User: The target is a CBS domain-containing protein from Bacteroidota.

Target sequence: MSTKEFIKKQVENFSKPLTPEQFSELSEAENSLIILEMPIKDYTLTEIARIVESNNAHVISLSTLPISGGSELLVSLKLDISDLTTILRSFERFNYNVTYFFMKEGEVTDKQKERLDELMYYLDM

Starting minibinder: SALRKIYDALMEVIPESPDDPKEIAKGIKKVSDKLIEENKDNPSAVIYARYMLLLMLYIIADAKALQ

A model of the two together, with the target as the first chain:
Amino acid sequence: MSTKEFIKKQVENFSKPLTPEQFSELSEAENSLIILEMPIKDYTLTEIARIVESNNAHVISLSTLPISGGSELLVSLKLDISDLTTILRSFERFNYNVTYFFMKEGEVTDKQKERLDELMYYLDM
Amino acid sequence: SALRKIYDALMEVIPESPDDPKEIAKGIKKVSDKLIEENKDNPSAVIYARYMLLLMLYIIADAKALQ
């Protein structure tokens, strides 16, 4: 399988639980999105759910994508609240790496820009 | 929809690029930046374009690491 074919399949697979149409519905449904990056050995669904539910929210959908040759995992969480302030603090307090988030009144953080720059630097090598 | 058009435009970069993660990433970044500027008055489209950029770069980086 060529590198281009692999990339295309992975983008398609990760987009299945969150199509462009579903993404556009996030604001209308007062939903939000969090993407975590973690070693697969540290992936504990019960802890993630406890953090979310302790902040008066529910996981509406969850998807995972193995990366870095399978040693790391991207975890996408669609949540039923629009204000992520407390949940983001909780994830950080439990040492989760939040690489991206969307909420109705959110904006790109310095952390998201830093991660983008790191990826571009790695790929330019 | 605007978001569907953004998705399709970014996906079209892959077949049009050389089979090289570095060149694919450059193409994705260039198209994403163009789409963000073209849609700057539509916050949902800007946010989606940034989301897709980050997602695609993670996947491309993974593909490079597997080479």
């Amino acid at each position: 399988m060529s590198t281009k074919e692999f990339i295309k399949k992975q983008v398609e697979n990760f987009s299945k639980p969150l199509t462009p149409e579903q993404f556009s519905e996030l604001s209308e449904a007062e939903n939000s999105l969090i993407i975590l990056e973690m070693p697969i050995k540290d992936y504990t669904l019960t802890e993630i759910a406890r953090i979310v539910e302790s902040n008066n929210a529910h996981v509406i959908s969850l998807s995972t994508l193995p990366i870095s040759g399978g040693s790391e995992l991207l975890v996408s969480l669609k949540l039923d609240i629009s204000d992520l302030t407390t949940i983001l603090r909780s994830f950080e307090r439990f040492n989760y790496n939040v690489t991206y988030f969307f909420m109705k009144e959110g904006e790109v953080t310095d952390k998201q820009k830093e991660r983008l720059d790191e990826l571009m630097y790695y790929l330019d090598m | 929809s605007a978001l569907r058009k953004i998705y399709d435009a970014l996906m079209e970069v892959i077949p049009e690029s050389p089979d090289d993660p570095k060149e694919i990433a450059k193409g994705i970044k260039k198209v994403s930046d163009k789409l963000i500027e073209e849609n700057k008055d539509n916050p949902s489209a800007v946010i989606y374009a940034r989301y897709m950029l980050l997602l695609m770069l993670y996947i491309i980086a993974d593909a490079k690491a597997l080479q």

Every structure here, like every gain, loss or tie, is computed rather than measured. What does I14→A do in the binder?

Advisor: The modelled interface improves, making this design the incumbent, the best so far. In helix 1, I14 lies against target K4, I7 and K8, whereas alanine only grazes K4. That loss does not explain the gain, but new contacts elsewhere may, including a hydrogen bond from binder D19 to the target's T3 backbone.

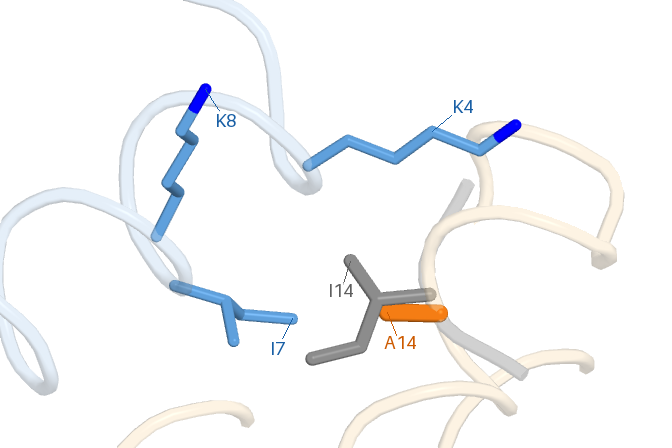
I14→A beside target K4, I7 and K8, with the old side chain gray, the new one orange and target residues blue. Each close-up shows one of several predicted models, with close polar atoms joined by dashes; the text follows the consensus of the predictions, so the two can differ.

User: What about R4→D with L54→R?

Advisor: The modelled interface deteriorates sharply, so the incumbent stays. Binder position 4 loses its salt bridge to target E21. In helix 3, R54 keeps target Y100 but trades F102 for Q112 and L116, bringing charge into largely nonpolar surroundings. Either mutation could be responsible.

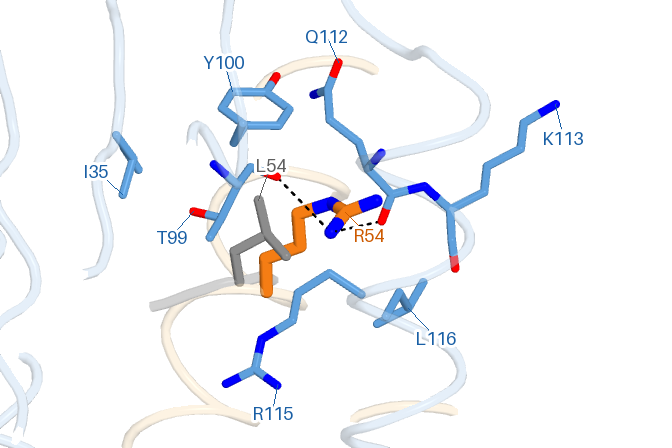
L54→R with target Y100, Q112 and L116.

User: And D19→L with K64→V?

Advisor: Both are dropped after a large deterioration in the modelled interface. The binder's loop residue D19 hydrogen-bonds to the backbone of target T3 and K4, while K64 bonds to that of M125 and rests on Y122 and L123. The nonpolar replacements cannot form these bonds and hardly reach the target.

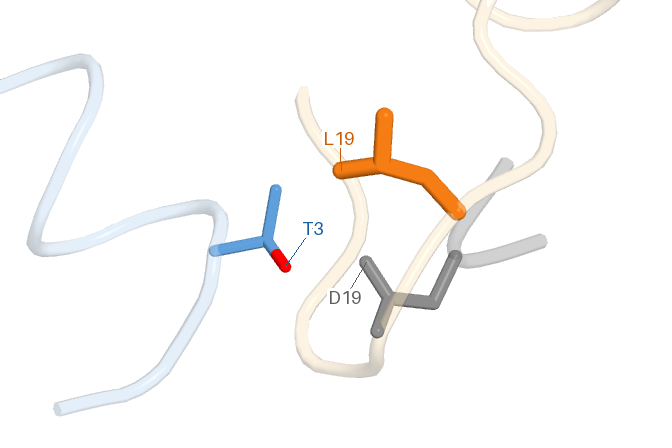
D19→L near target T3, with the old binder overlaid on the new pose.

User: How do R50→W and L57→M fare?

Advisor: The incumbent holds, as the modelled interface deteriorates greatly. W50 retains target F102 and V108 and adds L116, but lacks arginine's hydrogen bond to the G106 backbone. Binder M57 keeps target L119 while exchanging M120 and L123 for L116. This design alone cannot separate the effects.

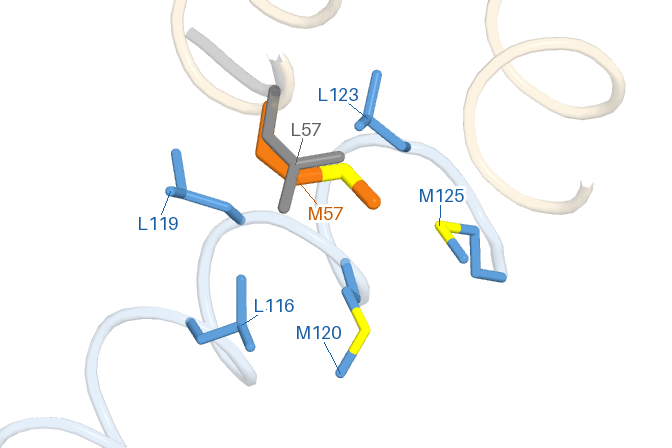
L57→M among target L116, L119, M120 and L123.

User: What happens with R4→E and L54→Y?

Advisor: They make the modelled interface much worse, and neither is kept. Binder E4 puts a negative charge near target E21, replacing a salt bridge with likely repulsion. The larger, more polar Y54 stays on target Y100 but touches T99 instead of F102.

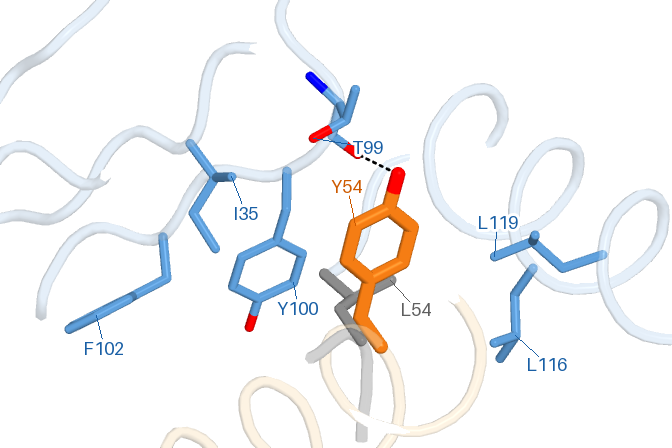
L54→Y near target T99, Y100 and F102.

User: And I47→Y?

Advisor: The modelled interface deteriorates markedly, so I47 stays. This helix 3 isoleucine nestles among target F23, N31, F102, M103 and G106. Tyrosine adds hydrogen bonds but leaves N31 and M103, and binder P43, V46 and R50 lose contacts too. Its bulk may unsettle the surrounding fit.

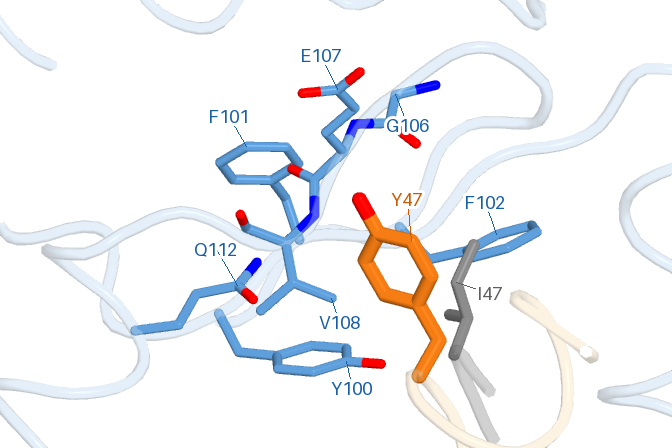
I47→Y with target Y100, F102, G106, E107 and V108.

User: What does Y51→F do?

Advisor: It causes the modelled interface to deteriorate and is set aside. The ring, in helix 3, still meets target L18 and L33 but no longer S76, suggesting that the hydroxyl helps it reach this polar residue.

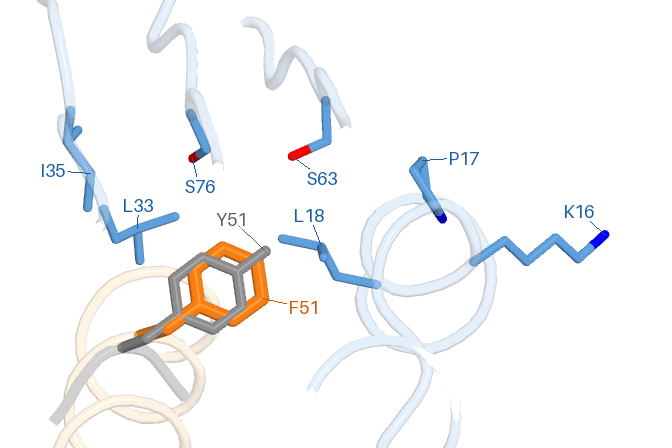
Y51→F near target L18, L33 and S76.

User: How about Y51→R with A61→W?

Advisor: The modelled interface deteriorates severely, leaving the incumbent in place. Beforehand, binder Y51 touches target L18, L33 and S76, and A61 sits against Y122. The mutated binder cannot be placed reliably, so its contacts offer no explanation.

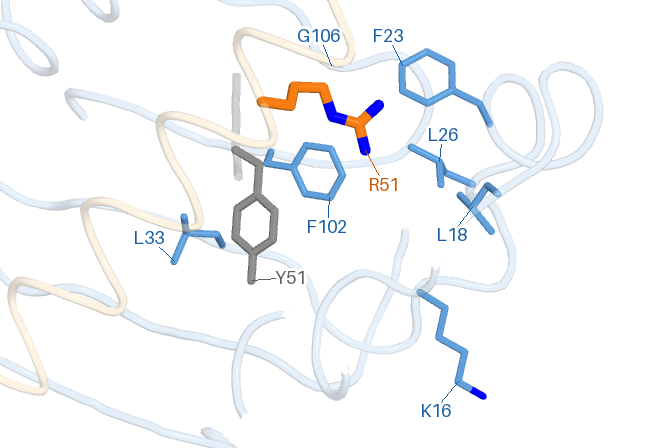
Y51→R with target L18, F23 and L33.

User: What about A14→I with L57→M?

Advisor: The modelled interface improves, and this design becomes the incumbent. Binder I14 regains target K4, I7 and K8, while flexible M57 meets L116, L119 and M125 in place of leucine's L119, M120 and L123. Only L57→M now separates the binder from the start, so methionine is favored alongside I14. That suggests R50→W drove the earlier setback, although position 14 differs there.

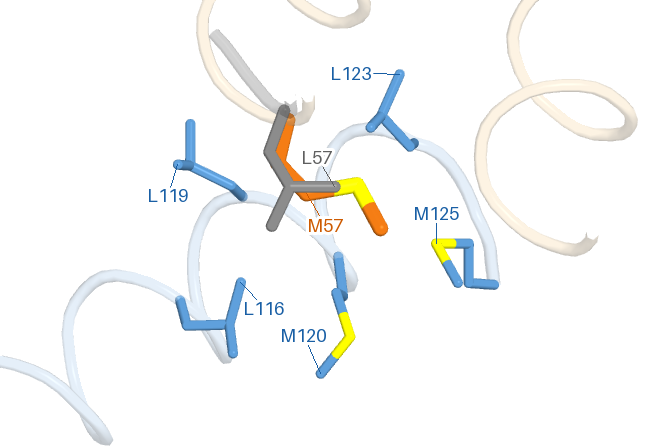
L57→M beside target L116, L119 and M125.

User: And L53→A?

Advisor: A steep deterioration of the modelled interface follows, so L53 remains. This helix 3 leucine leans on target L116, while alanine makes no lasting contact. The lost hydrophobic packing probably matters.

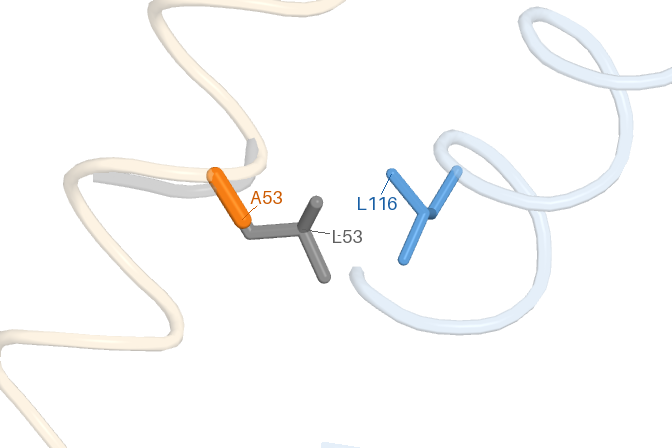
L53→A opposite target L116.

User: How do P43→H and L55→I fare?

Advisor: Together they improve the modelled interface, and both join the incumbent. In helix 3, H43 reaches target E105, where the preceding incumbent's proline has no consistent contact, and I55 keeps target F14 while adding nonpolar L65. Binder Y51 also gains a hydrogen bond to target S76. Neither mutation can take sole credit.

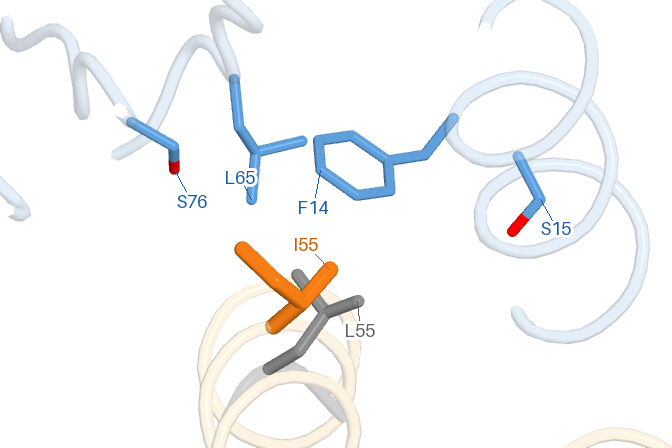
L55→I near target F14, L65 and S76.

User: What happens with M11→E and D62→K?

Advisor: The modelled interface deteriorates substantially, and both are discarded. Binder M11 lies along target K8, V11 and E12; glutamate pairs with K8 but approaches the like-charged E12. At binder position 62, lysine touches target F6, giving up aspartate's contact with I67 and hydrogen bond to the S68 backbone. Either charge change may contribute.

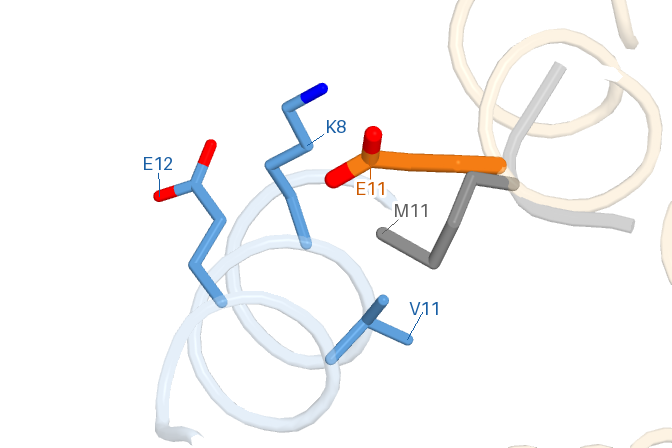
M11→E beside target K8, V11 and E12.

User: And P15→F?

Advisor: Proline stays, because the modelled interface deteriorates heavily. Both residues hydrogen-bond through their backbone to target K4, so the local contacts do not explain it. Proline may help shape the end of binder helix 1.

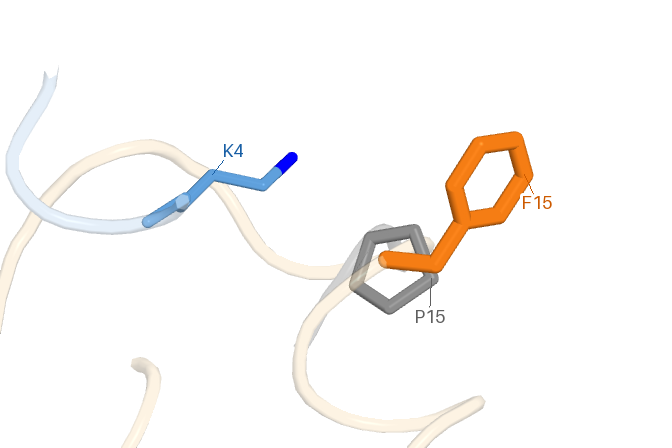
P15→F next to target K4.

User: What does S44→E do?

Advisor: The modelled interface is essentially unchanged, and the incumbent keeps S44. Serine only brushes target S27 and N31, while glutamate rests against S24. This helix 3 position appears to be peripheral.

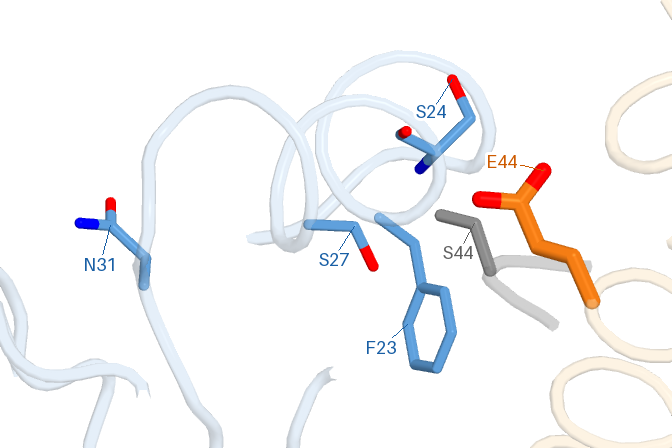
S44→E with target S24, S27 and N31.

User: How about Y51→F with L54→M?

Advisor: This pair brings a large deterioration in the modelled interface and is not kept. F51 preserves the ring's packing but cannot hydrogen-bond to target S76. Binder M54 stays on target Y100 while leaving I35 for R115 and L116. Y51→F is unfavorable alone in an earlier incumbent, and L54→M may add to the cost.

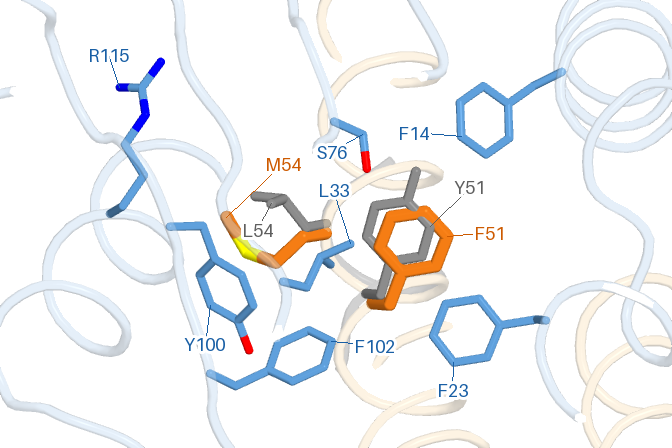
Y51→F and L54→M among target F14, L33, S76, Y100 and R115.

User: And I24→A with Y48→W?

Advisor: The modelled interface deteriorates strongly, so the incumbent stands. In helix 2, A24 loses isoleucine's contact with target K4. The bulkier W48 keeps target P20 and F23 and adds T19. Lost packing or added bulk could be at fault.

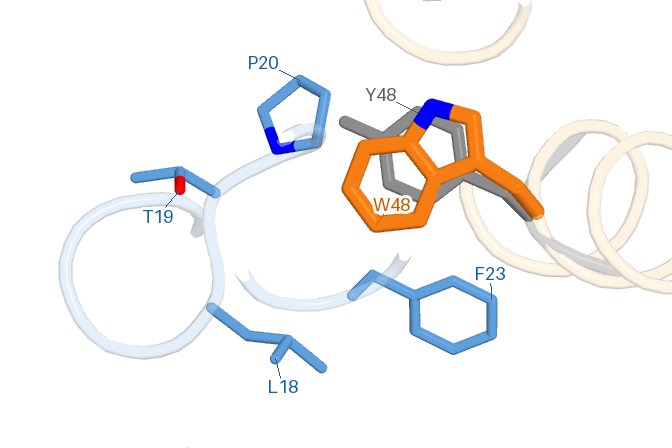
Y48→W near target T19, P20 and F23.

User: Which design is best overall, and what does this target want?

Advisor: The incumbent, carrying P43→H, L55→I and L57→M, has a greatly improved modelled interface compared with the start, and its pose is predicted with confidence.

Its sequence: SALRKIYDALMEVIPESPDDPKEIAKGIKKVSDKLIEENKDNHSAVIYARYMLLIMMYIIADAKALQ

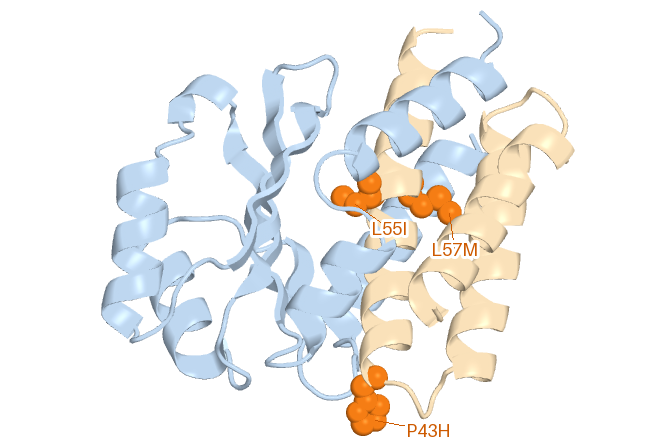
The whole complex, with the target pale blue, the binder pale orange and side chains that differ from the start as orange spheres.

The predictions favor a mostly hydrophobic face on binder helix 3: branched I47 against target F102, L54 against I35 and Y100, I55 against F14 and L65, and flexible M57 against L119, M120 and L123. They also prefer leucine to alanine at binder position 53, though its target contact varies between designs, and tyrosine at 51, whose hydroxyl reaches target S76.

Around that face, the favored binder keeps P15 and places H43 beside target E105. Its positive R4 pairs with target E21, and its polar D19, R50, D62 and K64 hydrogen-bond to the target backbone.

The predictions disfavor tyrosine at binder position 47 and phenylalanine at 15 or 51. Less certainly, since these mutations come in pairs, they argue against acidic residues facing target E21 or E12, replacing binder L54, and removing the side chains that bond to the target backbone.